Reading a Nanobody's Interface with a RelE/ParE Toxin

A glutamine sits midway along a helix of our target, with a lysine and an aspartate about a turn away, and the binder's loops converge on it. The target is a type II toxin-antitoxin system RelE/ParE family toxin, and the binder is a nanobody. Every structure and outcome here is a computed prediction, with no assay behind it.

Target: MMKVSADKRIEQFLGKLPKEDKARVNRTVQFFKDKGFLLDERYLKKLTKSIWELRPGRVRLLFGVVNDEAVVVNGFIKKTQKTPKKEIDLALNRIKKYL

Starting nanobody: QVQLQESGGGLEQPGGSLRLSCATSGVTGDIIMMGWYRQAPGKQRELVATFFGPDDADYADFVEGRFTISRDNAKNTVYLQMNGLRPEDTAVYYCHALLFDYRTRRFTEYWGQGTQVTVSS

Structure prediction before any mutation:
């Protein structure tokens, strides 16, 4: 069963989301816990060898896998179709502290 | 500590009704999903109905409008009203919650012990 946790900085991001965005995050995280990496590409996308993206509505959560746990290390509101490189780079830098 | 306790299962005839209840305690935090899953013998557990927010409810396709999820905040209780019961609805029904625990920073699932629903054929 996939465990999902968040970096402390993501705690603050999640806590400030409007209630509708929080609901979509919960739903998408539950889908991921139920289906793992078989989850539909509407909700889950691989961005690099080590960084994945959950896609709850307009929210994006970037995570890496450490010791069989998905650790969310970046979160932001979608502004463009393509995930900005800066967000991917931030996730890559942050995940290093969990390795 | 989050605890979930189901009640209301039982034996019914086709076309009958049951109301399941899930009493909750220890719920903290502001990212909560709550609802019902079911598991028939030899089958995988499947979502039946869930709240994703205060007024956002989602139902599995097989429900076909027969079940209604609701809550009573005064009693900290979530309900599943099950009408038009069919033999295919026979399963153990589990109350389920997902919350983001701010102390551990983890999305944690909680499950009740389950309540049996049996619909005669």

Numbering runs sequentially along each chain, without an antibody scheme. That glutamine is the target's Q30. The binder's CDR1 and CDR2 lie along its helix, while CDR3 also reaches the target's strand at V4 to A6 and the helix bearing E11 and L14. All mutations are in the binder, and each variant is built on and compared with the incumbent, the best design so far.

I'm tempted to drop M33I with F100L from the panel. Would we miss a better binder? Prediction: no, binding declines steeply. The binder's M33 rests on target N26 and Q30, and its F100 on target A6, E11 and L14. With a branched residue and a smaller one in their places, no reliable complex emerges. Either could be responsible.

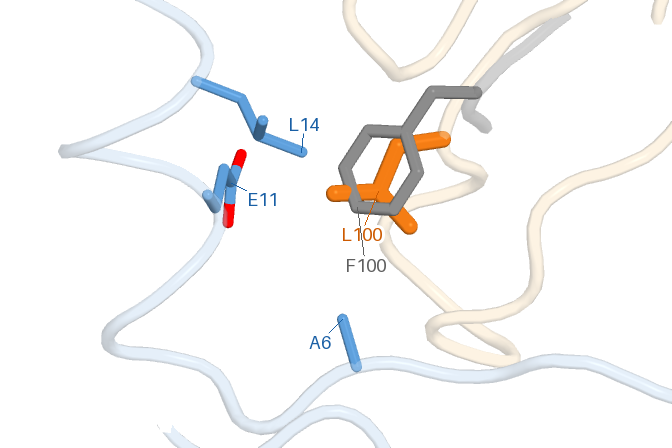
F100L beside target A6, E11 and L14, with the old side chain gray, the new one orange and target residues blue. These views use one predicted model apiece and draw its polar contacts as dashes; the text follows the consensus of the predictions, so the two can differ.

Had the binder carried D30I and Y102R, would it hold more firmly? Prediction: no, far less firmly. Binder D30 has no steady partner, and Y102 leans on target E11. Arginine looks a natural match for that glutamate, yet the variant finds no convincing placement, and the old contacts do not say why.

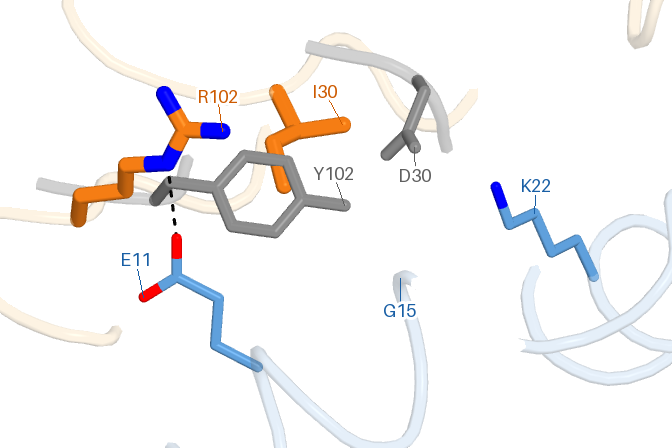
Y102R and D30I with target E11, G15 and K22.

Does the I31Y, R105I variant hold on more tightly? Prediction: seemingly not; its grip loosens greatly, leaving no dependable pose. Binder I31 makes no lasting contact, but R105 hydrogen-bonds to the backbone of target A6 and lies against K8 and E11. Isoleucine keeps a backbone but lacks the long polar side chain, which may be the cost.

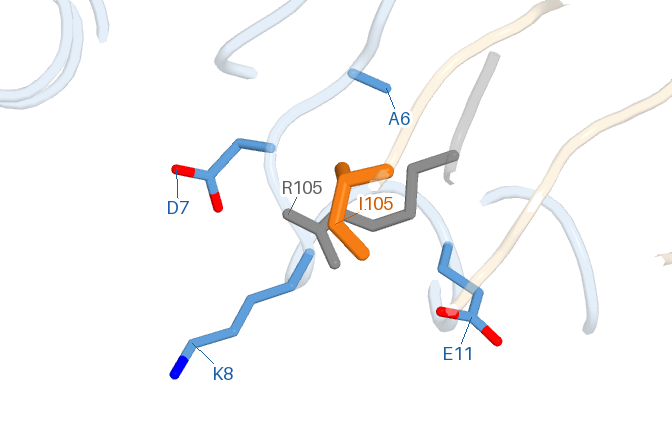
R105I with target A6, D7, K8 and E11.

Suppose I discard L98F with F107N. Do I lose a better binder? Prediction: no, binding falls sharply, and the docking becomes uncertain. Binder L98 touches target N26, Q30 and K33. F107 pairs its backbone with target V4 and sets its ring among V4, L14, V25 and V29. A small polar asparagine probably suits that greasy patch poorly.

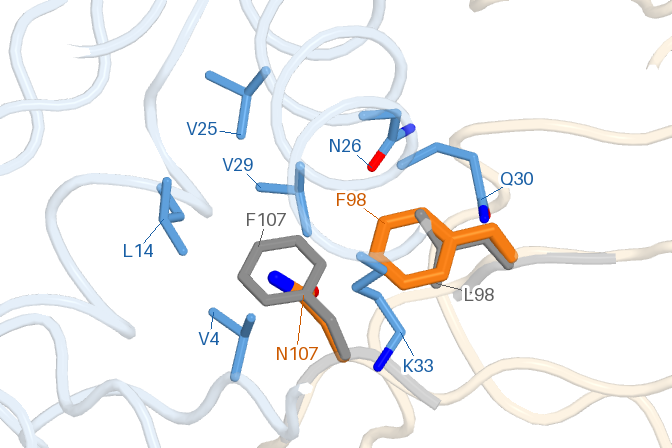
F107N and L98F on the earlier pose, near target V4, L14, V29 and Q30.

Would F100V and Y102E have given a firmer hold? Prediction: no, a much weaker one, with no trustworthy pose. Valine offers less surface than the ring covering target A6, E11 and L14, and glutamate would bring a like charge toward E11. Both are plausible liabilities.

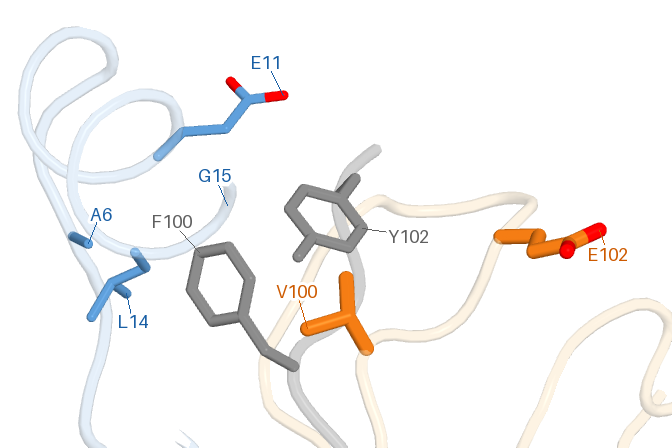
F100V and Y102E on the earlier pose, near target A6, E11 and L14.

Does the F100K, F107R variant grip more tightly? Prediction: seemingly not; it is far looser and has no settled position. Both original rings touch target L14. Putting charges against such nonpolar surface likely costs the water that surrounds them and returns little.

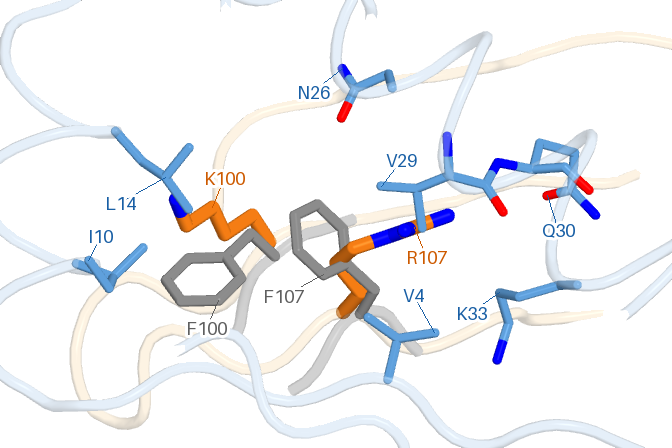
F107R and F100K on the earlier pose, near target V4, L14 and V29.

I could leave out D30Q with F52D. Would that cost us a better binder? Prediction: no, it binds about the same. Binder position 30 still has no steady partner. F52 lies on target A23 and R27; aspartate keeps touching A23 and forms a salt bridge with R27. That gain may be offset by lost CDR3 packing on target A6, L14 and Q30.

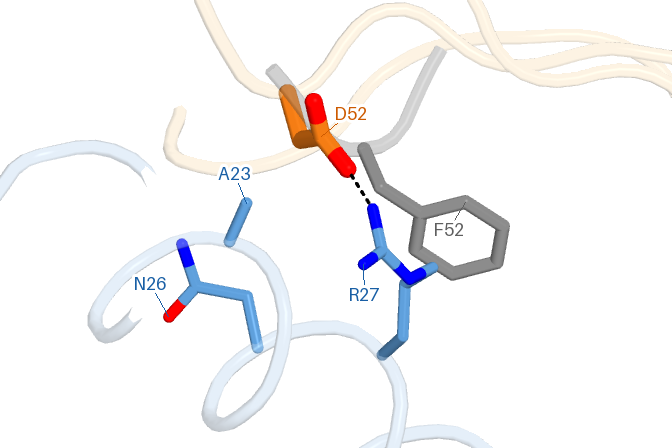
F52D with target A23, N26 and R27.

Had we used I32L and F107V, would the hold be firmer? Prediction: no, far weaker, and no clear binding mode remains. Binder I32 only grazes target N26, whereas F107 fills the patch around target V4 and V29. Valine is hydrophobic too, but perhaps too short to fill it.

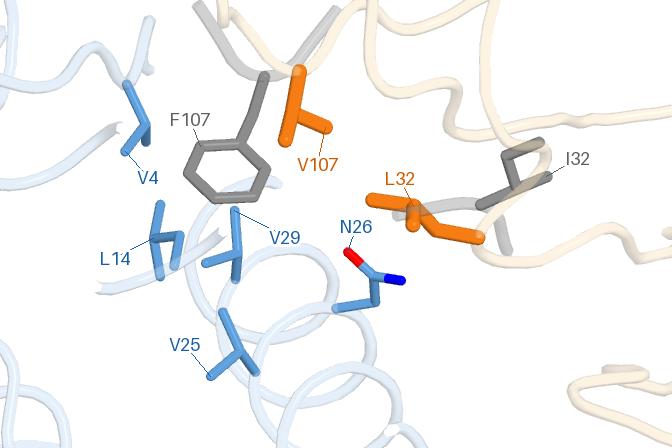
F107V and I32L on the earlier pose, near target V4, L14, N26 and V29.

Does the F52Y, Y102S variant hold on more tightly? Prediction: seemingly yes, and it becomes the incumbent with both mutations. Tyrosine keeps the ring against target A23 and R27 and adds a hydroxyl. Serine only brushes target E11, where Y102 had packed, and binder L98 slips off target Q30. These contacts do not explain the gain.

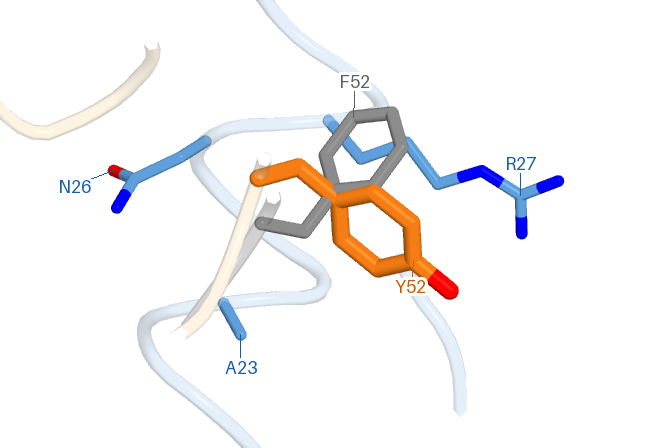
F52Y with target A23, N26 and R27.

If I strike L98R with E109Q from the panel, do I miss a better binder? Prediction: no, binding drops steeply, with no credible complex. Binder L98 touches target K33, and E109 forms a salt bridge with that lysine and a hydrogen bond with Q30. Adding a positive charge while removing a negative one probably sits badly beside K33.

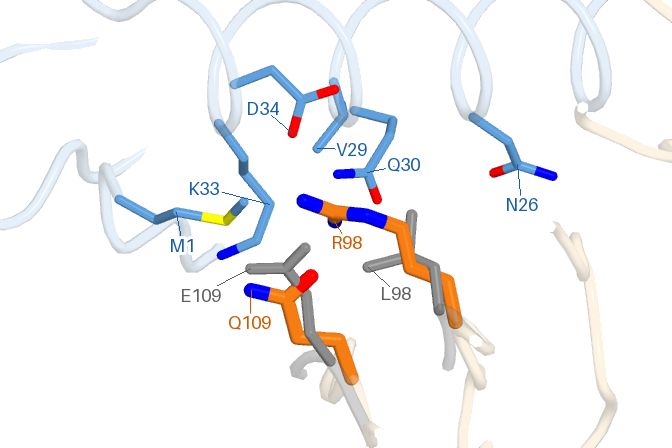
L98R and E109Q on the earlier pose, near target Q30, K33 and D34.

With Y52R and R105L, would the binder have held more firmly? Prediction: no, much less firmly, and its placement is unresolved. Arginine at 52 would face target R27, inviting repulsion. Leucine at 105 gives up the arginine that lies along target A6, K8 and E11. We cannot separate the two effects.

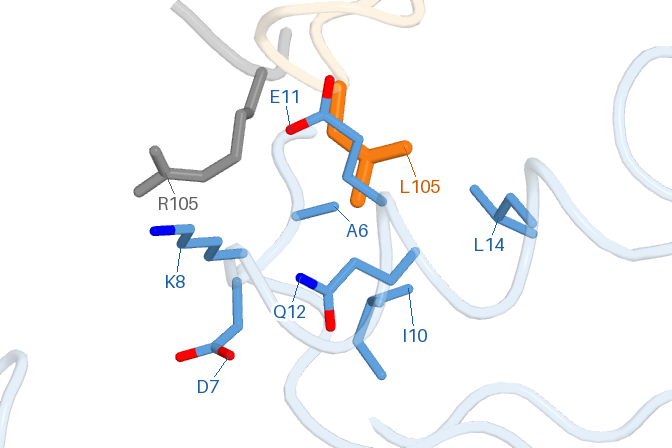
R105L on the earlier pose, near target A6, K8 and E11.

Is the I32L, D56N variant the tighter binder? Prediction: seemingly yes, and both mutations pass into the new incumbent. Binder position 32 moves from target N26 to K22, while 56 loses its faint touch on A23. Elsewhere, binder D30 gains a salt bridge with target K19, and L98 gains packing on N26 and V29. The benefit may come from better seating along the helix.

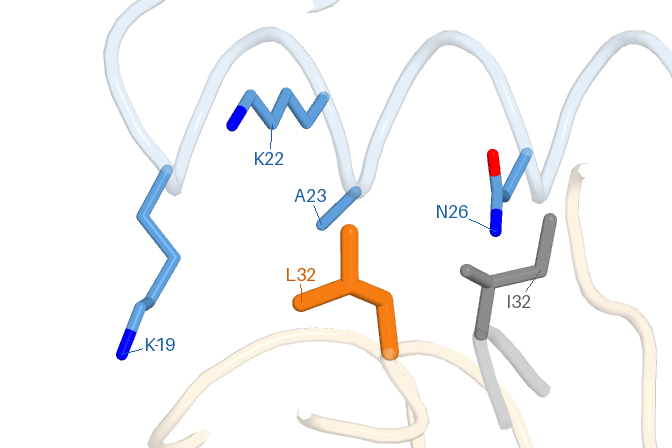
I32L with target K19, K22, A23 and N26.

I'm inclined to drop L98Q with S102N. Would a better binder go with it? Prediction: no, binding declines. Binder L98 lies across target N26, V29, Q30 and K33. Glutamine hydrogen-bonds to the backbone of N26 and still touches Q30, but leaves V29 and K33. Position 102 stays marginal at target E11, so lost nonpolar packing is the likelier cause.

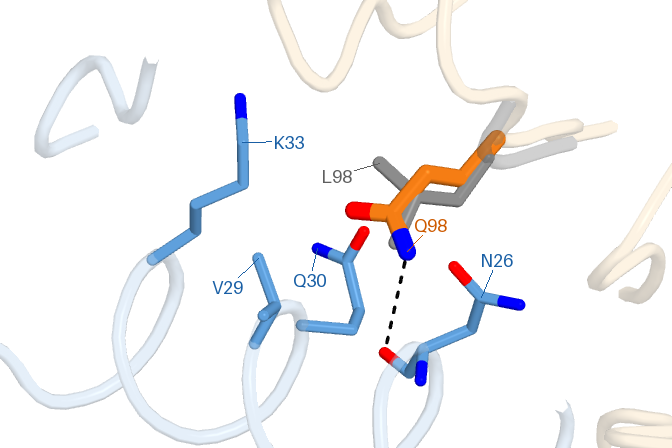
L98Q with target N26, V29, Q30 and K33.

Had the binder carried L32Y and F107I, would it cling more firmly? Prediction: no, far less firmly, without a reliable pose. Tyrosine adds bulk where L32 meets target K22. Isoleucine removes the flat ring from the patch at target V4, L14, V25 and V29, suggesting again that hydrophobicity alone is not enough there.

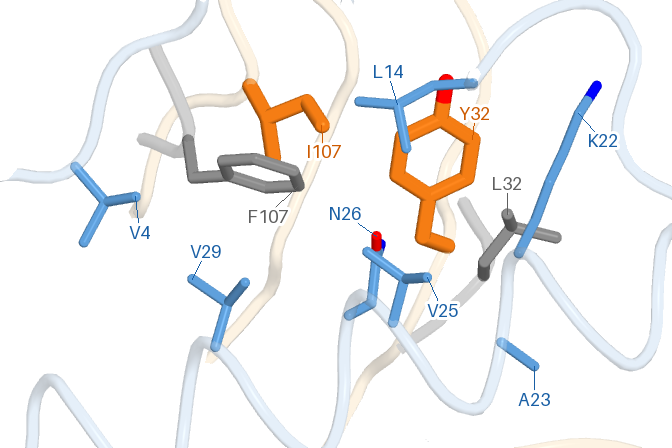
F107I and L32Y on the earlier pose, near target V4, L14, K22 and V29.

Does the L98F, R106P variant hold on more tightly? Prediction: seemingly not; its grip loosens greatly. Phenylalanine packs on the same target residues as leucine. Proline gives up the salt bridge from R106 to target E69 and settles on A6, E11 and L14, while binder F100 leaves A6 and H96 leaves Q30. CDR3 appears to have been rearranged unfavorably.

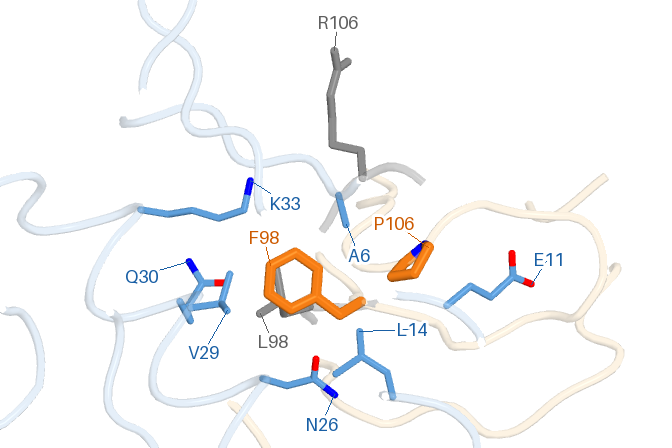
L98F and R106P with target A6, E11, L14, V29 and Q30.

Say I set aside F100I with E109D. Am I missing a better binder? Prediction: no, binding falls a long way. Isoleucine keeps target E11 but loses A6 and L14. Aspartate keeps the hydrogen bond to target Q30 and forms a salt bridge with K33, which the incumbent's glutamate does not. Suspicion therefore falls more on position 100.

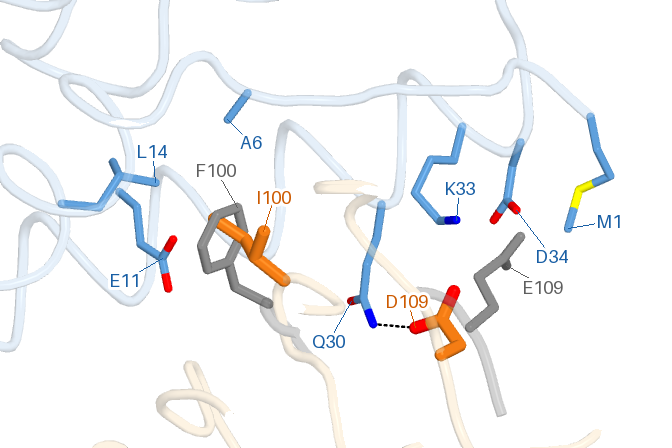
E109D and F100I with target A6, E11, L14, Q30 and K33.

Would D58S and E109T have made the hold firmer? Prediction: no, far less firm. Binder D58 forms a salt bridge with target R27, which serine scarcely reaches. Threonine still bonds to target Q30 and touches M1, but no longer K33. Removing acids from beside this positively charged face is a plausible cause.

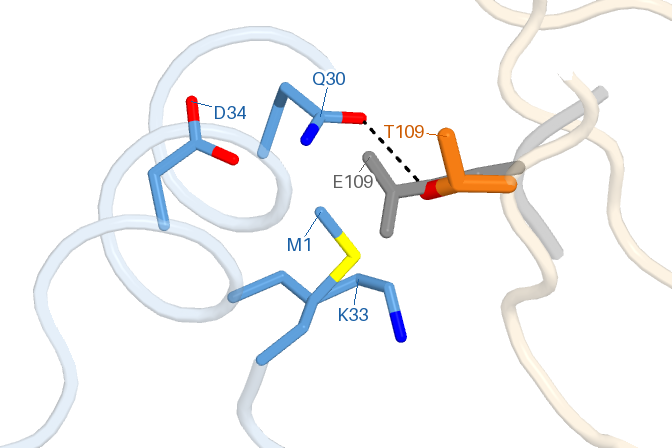
E109T with target M1, Q30, K33 and D34.

Does the F100L, E109D variant grip more tightly? Prediction: seemingly not; it is much looser. Leucine, like isoleucine, retains only target E11. Aspartate pairs with target K33 but loses Q30, and the binder's framework Y37 lets go of Q30 and D34. The missing ring may be unsettling the wider interface.

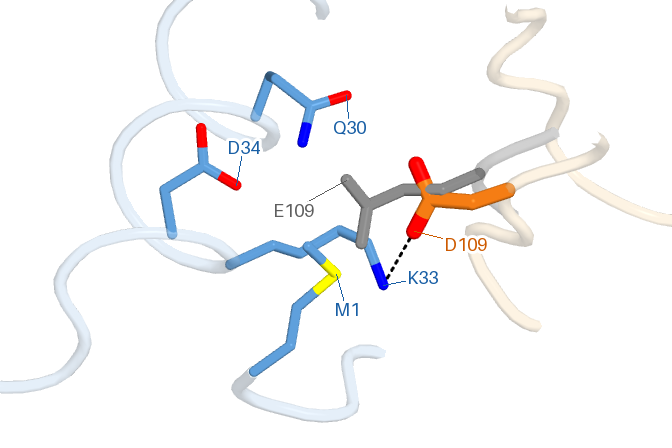
E109D with target M1, Q30, K33 and D34.

I'm tempted to drop P54E with E109D. Would that mean missing a better binder? Prediction: yes, it binds better, and takes over as incumbent. Binder P54 has no steady contact, while glutamate forms a salt bridge with target K19, as binder D30 loses its own. D109 bonds to target Q30, pairs with K33 and touches M1, without E109's close approach to the like-charged D34. Either mutation may help, and the result strengthens the case against altering F100.

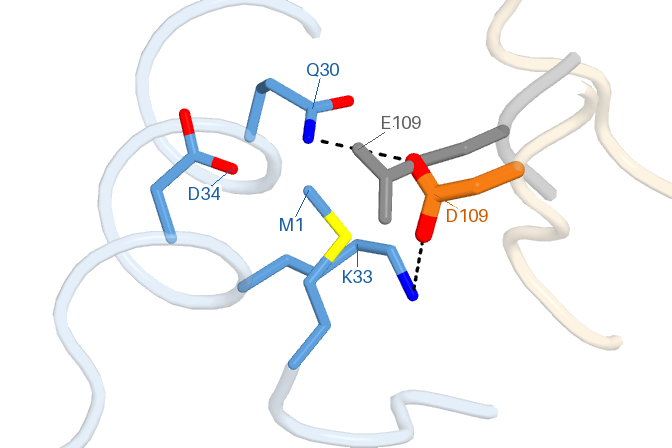
E109D beside target M1, Q30, K33 and D34.

That variant is the overall best, carrying I32L, F52Y, P54E, D56N, Y102S and E109D. It is predicted to bind far better than the start, with a confidently modelled interface.

Final nanobody: QVQLQESGGGLEQPGGSLRLSCATSGVTGDILMMGWYRQAPGKQRELVATFYGEDNADYADFVEGRFTISRDNAKNTVYLQMNGLRPEDTAVYYCHALLFDSRTRRFTDYWGQGTQVTVSS

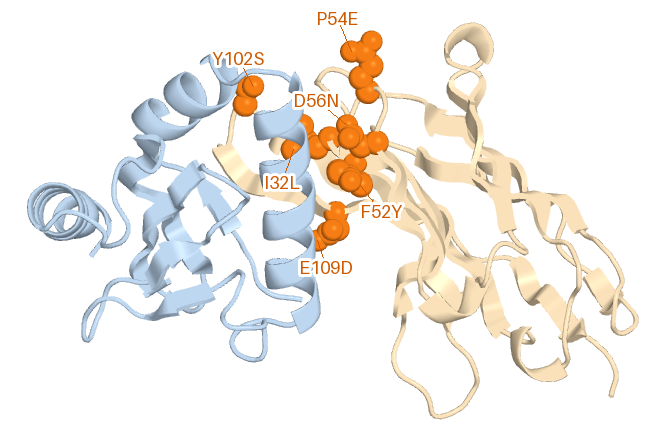
The final complex, target pale blue and binder pale orange, with side chains that differ from the start as orange spheres.

So what does this target want? Mutations came in pairs, so single positions are judged by inference. The predictions favor phenylalanine at binder 107, against target V4 and V29, and at 100, against A6 and E11. They favor keeping binder R105 along target A6, R106 by E69, and a nonpolar L98 by K33, with M33 and Y37 on the same helix.

They also favor acids at binder 54, 58 and 109, facing target K19, R27 and K33. Tyrosine suits binder 52 over target A23 and R27, and leucine suits 32 by N26. Small polar residues fit binder 56 and 102, which in the final model hydrogen-bond to target E20 and E11. The changes to avoid are replacing either CDR3 phenylalanine, even with another hydrophobic residue, putting proline at 106, and removing acids or adding positive charge opposite the target's R27 and K33.